The target was a stress-response A/B barrel domain-containing protein.

Target sequence: MSEQSLEHILFMQIKEDTSDTDIKRLTDCMEELKQLPGVLNISFGRNFSDRSGGYNWGYRVLFEKKSDLDFYGPHPIHEKLKAILNEVKSGPPLVCDYLVPKFPFNKY

Starting antibody Fv, with its heavy chain (HC) and light chain (LC) each numbered sequentially: VH: QVQLVQSGAEVKKPGASVKVSCKAFGYTFTKYNIHWVRQAPGQGLEWVGWINDTGRVAKYAQKFQGRVTMTRDTSISTAYMELSRLRSDDTAVYYCARNVWDGDKEYLDVWGQGTMVTVSS VL: DIQMTQSPSSVSASVGDRVTIACRASQDIIFFLNWYQQRPGKAPQLLIYAASNLQSGVPSRFSGSGSGTDFTLTINSLQPEDFATYYCQQVKQIPYTFGGGTKLEIK

Predicted structure:
Amino acid sequence: MSEQSLEHILFMQIKEDTSDTDIKRLTDCMEELKQLPGVLNISFGRNFSDRSGGYNWGYRVLFEKKSDLDFYGPHPIHEKLKAILNEVKSGPPLVCDYLVPKFPFNKY
Amino acid sequence: QVQLVQSGAEVKKPGASVKVSCKAFGYTFTKYNIHWVRQAPGQGLEWVGWINDTGRVAKYAQKFQGRVTMTRDTSISTAYMELSRLRSDDTAVYYCARNVWDGDKEYLDVWGQGTMVTVSS
Amino acid sequence: DIQMTQSPSSVSASVGDRVTIACRASQDIIFFLNWYQQRPGKAPQLLIYAASNLQSGVPSRFSGSGSGTDFTLTINSLQPEDFATYYCQQVKQIPYTFGGGTKLEIK
């Protein structure tokens, strides 16, 4: 049977006056999270779309399989990331989780 | 058992300050934000502000900006709200409530019992 | 700030009735809307989060619907314990404002 990968996508509301230092605190955590088992890729960037609806940052984690989210979620590094987000958020994120075929992800 | 226990009722004169405490039991205090909500007698709920899980960041409704300070002491699992330059229209029950945050959820799932603050001359 | 308008301000109903309470936001809040129940003399309690999700332990006779600016709380087959005041709250952006409340009274 083929196992599917998980796309874990967030549109974030981060205060416009958030310092580069606080953004670096976020990205440092994300670099550590990339090392967790089953994390295939993490990206984080400013949303420059004029159809953003106030969601000024994008965050994406590609997991090898759906169950990898269960390890990621309670992980201490992820808890640290959430604490920093709590400090800089201007509102809750939108979350989009969906399953994708594993192939051809290995070509990225 | 998860609960928030608030300090007792206060009677204050106009111009004074009040500091209400909110002590947490039965959960990991440092994993939740604390909100403060007030209710004047016979009136609806009014959001005052919140303080984040670590206590480093607080946000207030504009009408309270400059008069309210929210803090927390993680060593004793207690949050505080201090309101200064009290007016008679600050008479209300003041509630603390914890914010269940897990990425996509903002809601107040546990509330303190409320603290009546009466401002009269 | 986002203003939340509830209607009606009060409603009288009998045990067994179906009641609908409306909440309107002054701007689009997507689904970032909570409902609370407050019994006389008590702190509010969470009923519904994200417009339509029942909090654990809330009876299935409560339901929420809507998105954008228009939201509805529905109570099917009222019970004696449902006579209380109901508040909506938007949590799209700070300040997280409440509606004015709807008092549900026994007829």

Every structure and every effect on binding described here came from prediction, not from laboratory measurement.

## Variant 1: HC Asn52 and Asn99

With lysine in place of HC Asn52 and glutamate in place of HC Asn99, predicted binding deteriorated. Asn52 had only brushed target Asn86 and Glu87, and Asn99 had brushed target Lys89. The new charges might have seemed to complement those neighbours, but the variant could not be placed reliably on the target, so neither mutation could be singled out. The starting antibody remained the working design.

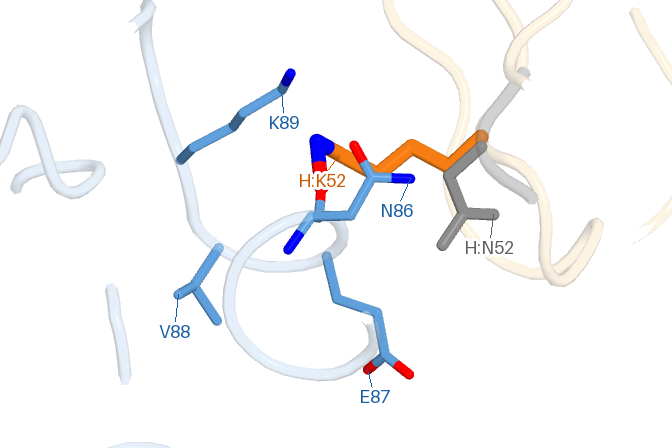
Lysine (orange) in place of HC Asn52 (gray), with target Asn86, Glu87, Val88 and Lys89 in blue. Only one of the repeated predictions is pictured each time, with dashes for its possible hydrogen bonds; the text follows the consensus of the predictions, so the two can differ.

## Variant 2: HC Asn99

With proline in place of HC Asn99, the antibody was predicted to bind far less avidly. Again, no dependable binding pose emerged. Since the asparagine had hardly met target Lys89, the damage was probably indirect: proline restricts the backbone and lacks an amide hydrogen, and it may have distorted the third HC binding loop.

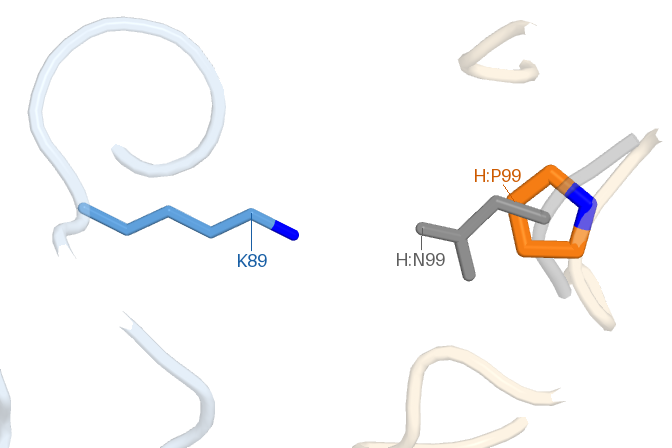
Proline in place of HC Asn99, overlaid on the earlier pose beside target Lys89.

## Variant 3: HC Lys59 and LC Lys92

Isoleucine in place of HC Lys59, together with valine in place of LC Lys92, gave a binder predicted to be about equivalent. HC Lys59 had rested against target Lys15, a like charge, which isoleucine only skimmed. LC Lys92 had hydrogen-bonded to target Gln13 and leaned on Tyr55, whereas valine kept only glancing contacts. Relief of repulsion may have offset the lost bonding, or neither mattered much. The pair was not kept.

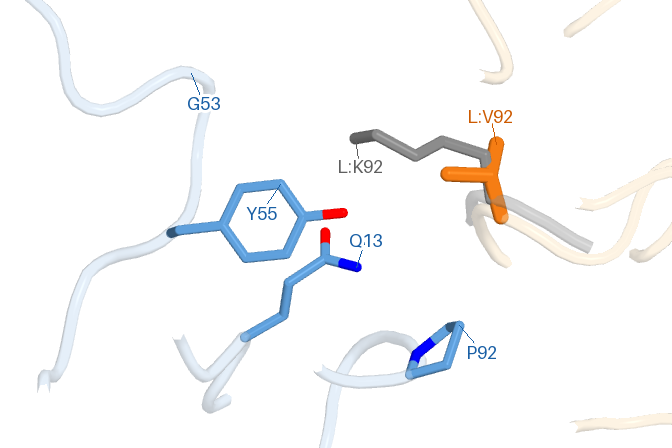
Valine in place of LC Lys92, among target Gln13, Gly53, Tyr55 and Pro92.

## Variant 4: HC Trp101 and LC Ile94

The computed effect of serine in place of HC Trp101 and threonine in place of LC Ile94 was stronger binding. In the third HC loop, tryptophan had lain against target Lys82; serine instead hydrogen-bonded to target Lys89. LC position 94 grazed target Ser90 both before and after, and the close approach of HC Lys59 to target Lys15 disappeared.

A small hydroxyl side chain plausibly suited this polar patch better than a large ring, although the two mutations were not separated. Both entered the working design.

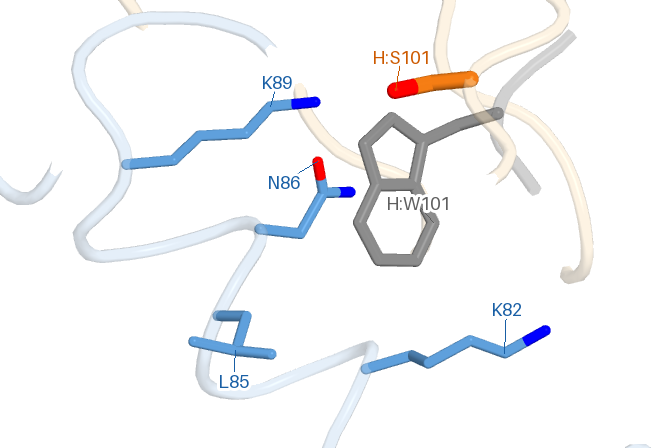
Serine in place of HC Trp101, with target Lys82, Leu85, Asn86 and Lys89.

## Variant 5: HC Asp53

With glutamine in place of HC Asp53, the modelled interface was better than that of the working design. The aspartate, in the second HC loop, had hydrogen-bonded to target Asn86. Glutamine did too, and also settled against Ala83 and Asn86 on the target helix. Meanwhile, target Asn86 lost its hydrogen bond with HC Asn33 and gained one with HC Ser101. The longer, neutral side chain probably fitted the helix more closely while preserving polar bonding. It was carried forward.

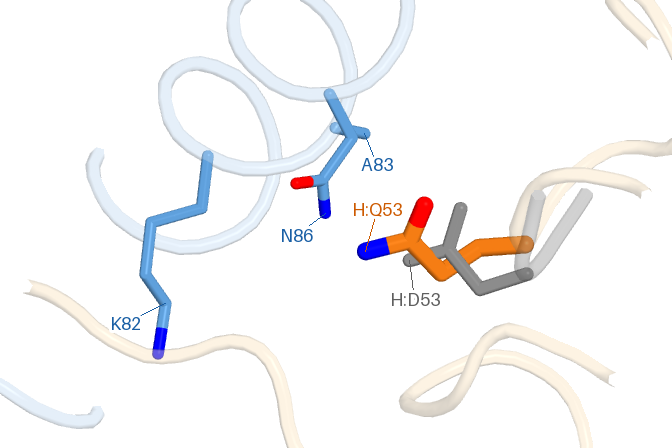
Glutamine in place of HC Asp53, beside target Lys82, Ala83 and Asn86.

## Variant 6: HC Gly103 and LC Lys92

With glutamate in place of HC Gly103 and histidine in place of LC Lys92, predicted binding remained comparable. Glycine had only skirted target Pro92, Pro93 and Val95, while glutamate hydrogen-bonded to target His8 and lay against Leu10 and Val95. Histidine, like the lysine before it, bonded to target Gln13, and it added a hydrogen bond to Tyr55. The contacts did not explain why these additions brought no gain, and neither mutation was retained.

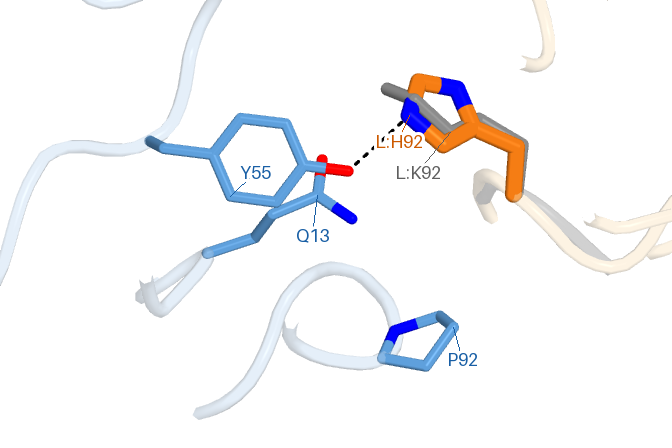
Histidine in place of LC Lys92, near target Gln13, Tyr55 and Pro92.

## Variant 7: HC Ser101 and LC Ile30

With valine in place of HC Ser101 and leucine in place of LC Ile30, the antibody was expected to bind much less avidly. Valine, lacking a hydroxyl, gave up serine's hydrogen bonds to target Asn86 and Lys89. Leucine sat against target Tyr55 and Leu94 as isoleucine had. Elsewhere, HC Asp102 lost its salt bridge to target Lys82, HC Glu106 its packing against target Pro92, and LC Lys92 its hydrogen bond to target Gln13. The contacts cast suspicion on valine, but leucine could not be cleared.

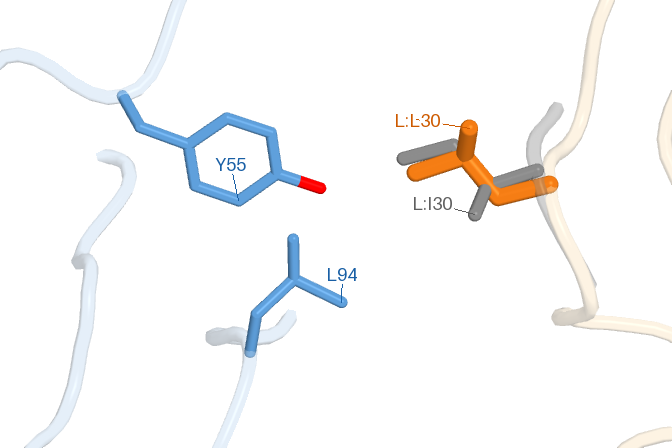
Leucine in place of LC Ile30, next to target Tyr55 and Leu94.

## Variant 8: HC Ser101

Aspartate in place of HC Ser101 produced a binder predicted to be greatly inferior. The hydrogen bonds to target Asn86 and Lys89 vanished, leaving a faint contact with Lys82, and LC Ile30 came away from target Leu94. This time the loss belonged to position 101 alone. Even with target lysines nearby, a carboxylate was no substitute for serine, perhaps because it is larger, cannot donate a hydrogen bond and is costly to strip of water.

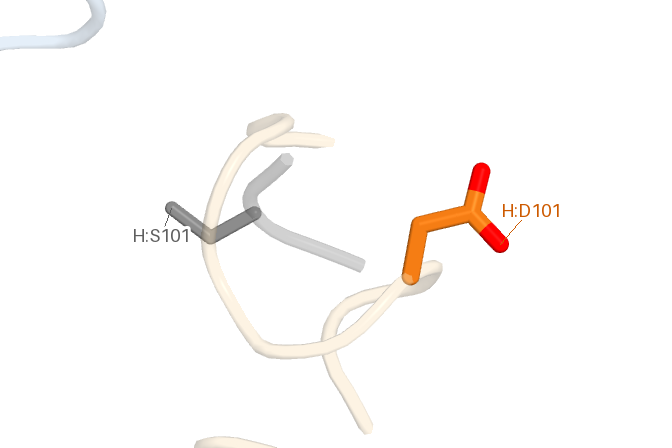
Aspartate in place of HC Ser101, with the earlier binder overlaid on the new pose and no target residue near enough to draw.

## Variant 9: HC Asp104 and LC Phe32

The predicted effect of glutamate in place of HC Asp104 and tyrosine in place of LC Phe32 was much weaker binding. Aspartate had rested on target Val95; glutamate reached Leu94 as well and hydrogen-bonded to the Val95 backbone. Tyrosine preserved phenylalanine's packing against target Pro92 and Leu94 and added a hydrogen bond to the Pro93 backbone. These contacts did not account for the decline, and neither mutation was tried alone.

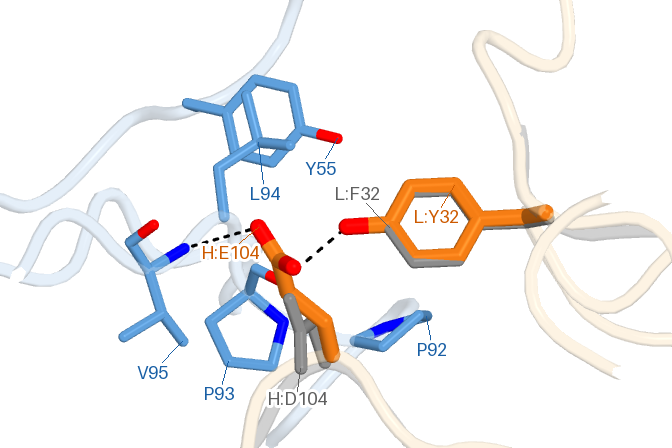
Tyrosine in place of LC Phe32 and glutamate in place of HC Asp104, around target Tyr55 and Pro92 through Val95.

## Variant 10: LC Lys92

With arginine in place of LC Lys92, the computed interface was about equal to that of the working design. Arginine maintained the hydrogen bond to target Gln13 and reached the backbone of target Gly53 with another. Taken with the paired valine and histidine variants, this suggested a tolerant position in the third LC loop. Lysine stayed.

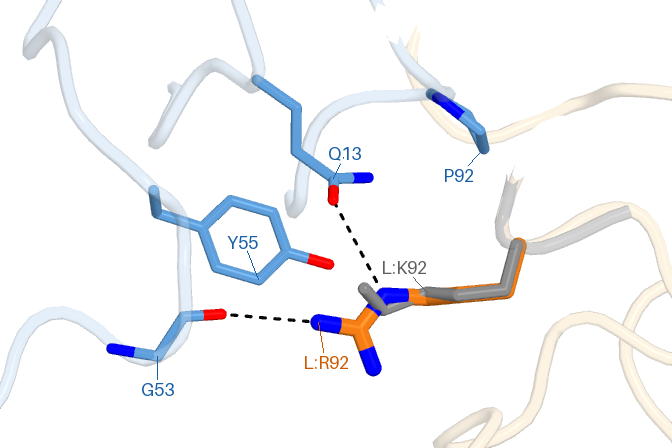
Arginine in place of LC Lys92, with target Gln13, Gly53, Tyr55 and Pro92.

## Variant 11: HC Asn52

With threonine in place of HC Asn52, predicted binding improved. Asparagine had made only passing contact with target Ala83 and Glu87, whereas threonine nestled against Asn86 and Glu87. Threonine branches close to the backbone, so it probably filled a shallow gap between the second HC loop and the target helix without needing extra reach. It joined the working design.

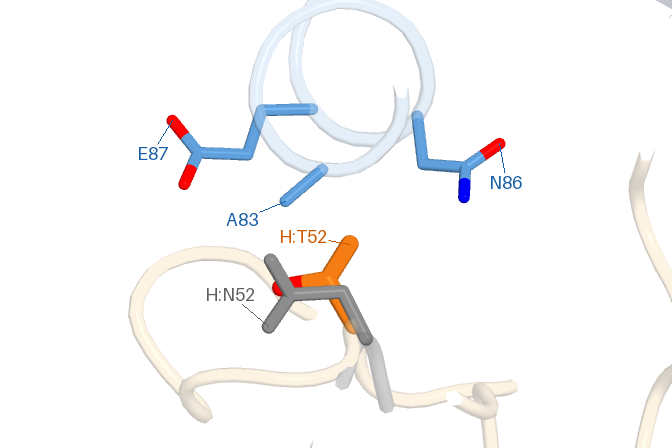
Threonine in place of HC Asn52, beside target Ala83, Asn86 and Glu87.

## Variant 12: HC Asp102

With serine in place of HC Asp102, the antibody was expected to bind much as before. The salt bridge to target Lys82 dwindled to a light touch, while HC Trp50 gained contact with target Lys89. That gain may have compensated, or the bridge may have been worth little, as often happens when water competes for the charges. Aspartate was retained.

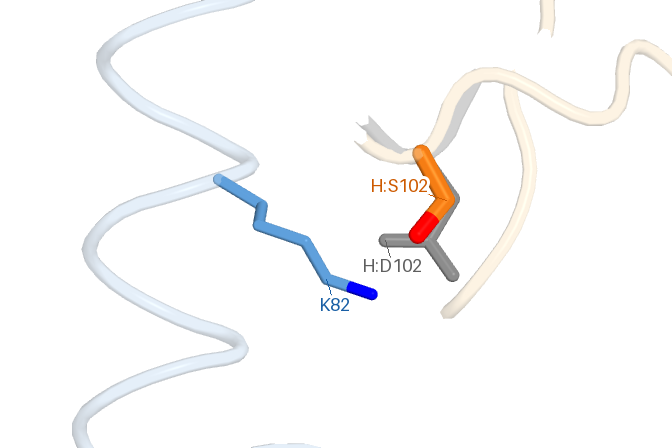
Serine in place of HC Asp102, near target Lys82.

## Variant 13: HC Thr54

Leucine in place of HC Thr54 yielded a roughly equivalent binder in the predictions. Threonine had just reached target Glu87, and leucine made no consistent contact with the target. The position apparently lay at the rim of the interface, where a larger hydrophobic group had nothing to cover. The working design was unchanged.

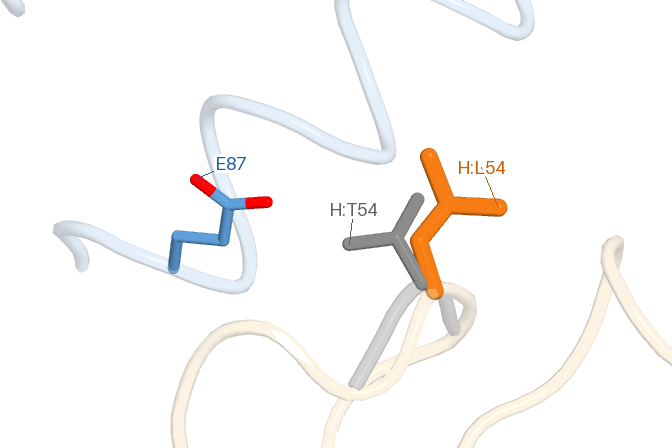
Leucine in place of HC Thr54, with target Glu87.

## Variant 14: HC Thr52

The modelled effect of lysine in place of HC Thr52 was far weaker binding. Lysine still lay against target Asn86 and hydrogen-bonded to its backbone, but it lost threonine's packing against Glu87 and formed no salt bridge there. Although HC Asn33 regained its hydrogen bond to target Asn86, HC Ser101 lost its own, HC Trp50 slipped off that residue, and HC Gln53 left target Ala83.

The long, charged side chain probably unsettled a closely fitted cluster. That reading also agreed with the first variant, which had carried lysine here.

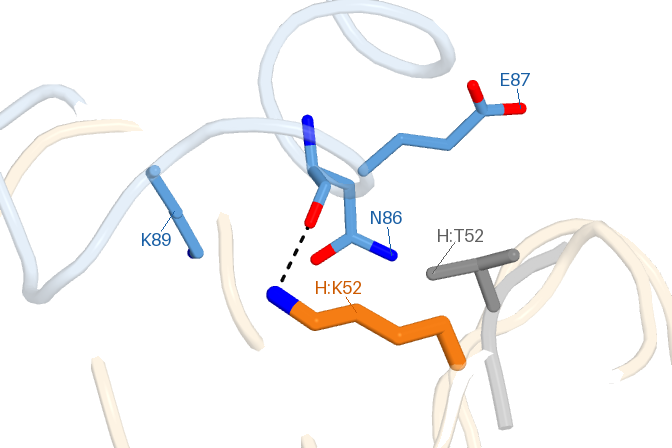
Lysine in place of HC Thr52, among target Asn86, Glu87 and Lys89.

## Variant 15: HC Asn33

With phenylalanine in place of HC Asn33, the predicted interface was worse than that of the working design. This asparagine, in the first HC loop, had been only lightly touching target Asn86. The ring pressed against target Asn86 and Lys89, but HC Trp50 and Thr52 lost their packing against Asn86, and HC Gln53 lost target Ala83. The added bulk seemed to win its contacts at its neighbours' expense.

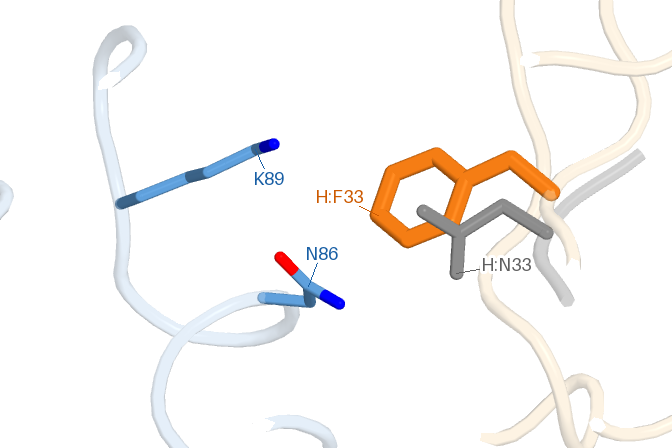
Phenylalanine in place of HC Asn33, beside target Asn86 and Lys89.

## Variant 16: LC Val91

With isoleucine in place of LC Val91, computed binding remained comparable. Both side chains merely grazed target Pro92, so the extra carbon apparently found little to engage. HC Trp50 picked up contact with target Lys89, without evident benefit. Valine stayed.

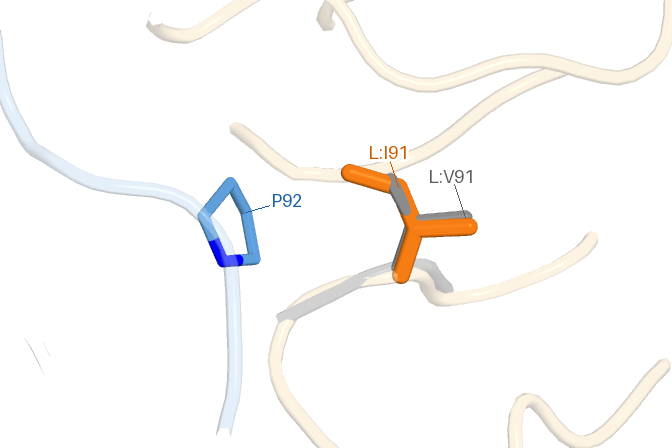
Isoleucine in place of LC Val91, near target Pro92.

## Variant 17: LC Gln93

With lysine in place of LC Gln93, the antibody was predicted to bind about as avidly as before. Either residue made only marginal contact with target Ser90, and the new charge found no partner on the target. Elsewhere, HC Arg56 came to rest against target Arg25. The mutation was not adopted.

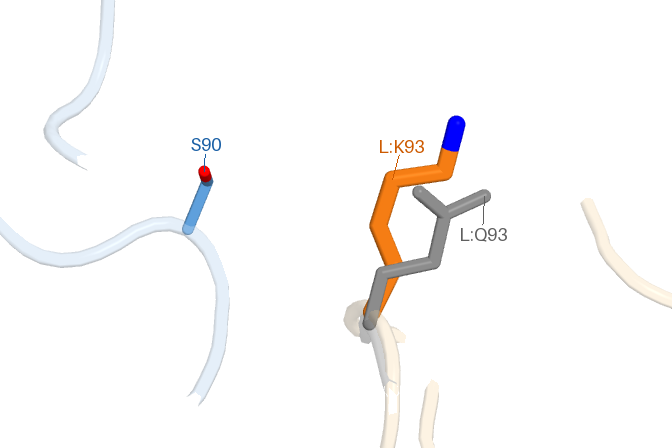
Lysine in place of LC Gln93, next to target Ser90.

## The resulting design and its lessons

The best design overall was variant 11: VH: QVQLVQSGAEVKKPGASVKVSCKAFGYTFTKYNIHWVRQAPGQGLEWVGWITQTGRVAKYAQKFQGRVTMTRDTSISTAYMELSRLRSDDTAVYYCARNVSDGDKEYLDVWGQGTMVTVSS VL: DIQMTQSPSSVSASVGDRVTIACRASQDIIFFLNWYQQRPGKAPQLLIYAASNLQSGVPSRFSGSGSGTDFTLTINSLQPEDFATYYCQQVKQTPYTFGGGTKLEIK

It carried threonine in place of HC Asn52, glutamine in place of HC Asp53, serine in place of HC Trp101 and threonine in place of LC Ile94. Its predicted binding was far better than that of the starting antibody, and its interface was modelled with confidence.

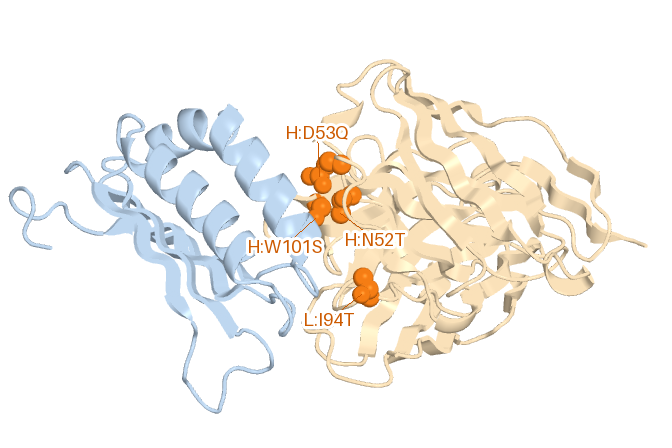
The whole final complex, with the target in pale blue, the binder in pale orange and the mutated side chains as orange spheres.

Around target Ala83, Asn86, Glu87 and Lys89, the predictions favored neutral polar side chains of well-matched size: a compact threonine at HC 52, a glutamine that both packed and hydrogen-bonded at HC 53, and a small hydroxyl at HC 101. HC Trp50 and Val57 supplied further packing. Salt bridges surrounded this cluster, linking HC Arg56 to target Asp22 and Glu87, HC Glu106 to target Lys89, and the replaceable HC Asp102 to target Lys82.

The more hydrophobic patch of target Tyr55, Pro92 and Leu94 was covered by nonpolar LC Ile30, Phe31 and Phe32, with HC Asp104 against target Val95. Conservative mutations at LC 30, LC 32 and HC 104 appeared only in pairs, but those fared badly, leaving the original residues the safer choice. HC 54 and LC 91 to 93 tolerated change without gain.

The predictions disfavored proline at HC 99, lysine at HC 52, phenylalanine at HC 33, and aspartate or possibly valine at HC 101. A nearby opposite charge or an extra hydrogen bond was no guarantee of progress. What they favored most consistently was a close, polar fit around target Asn86 that left room for the neighbouring side chains.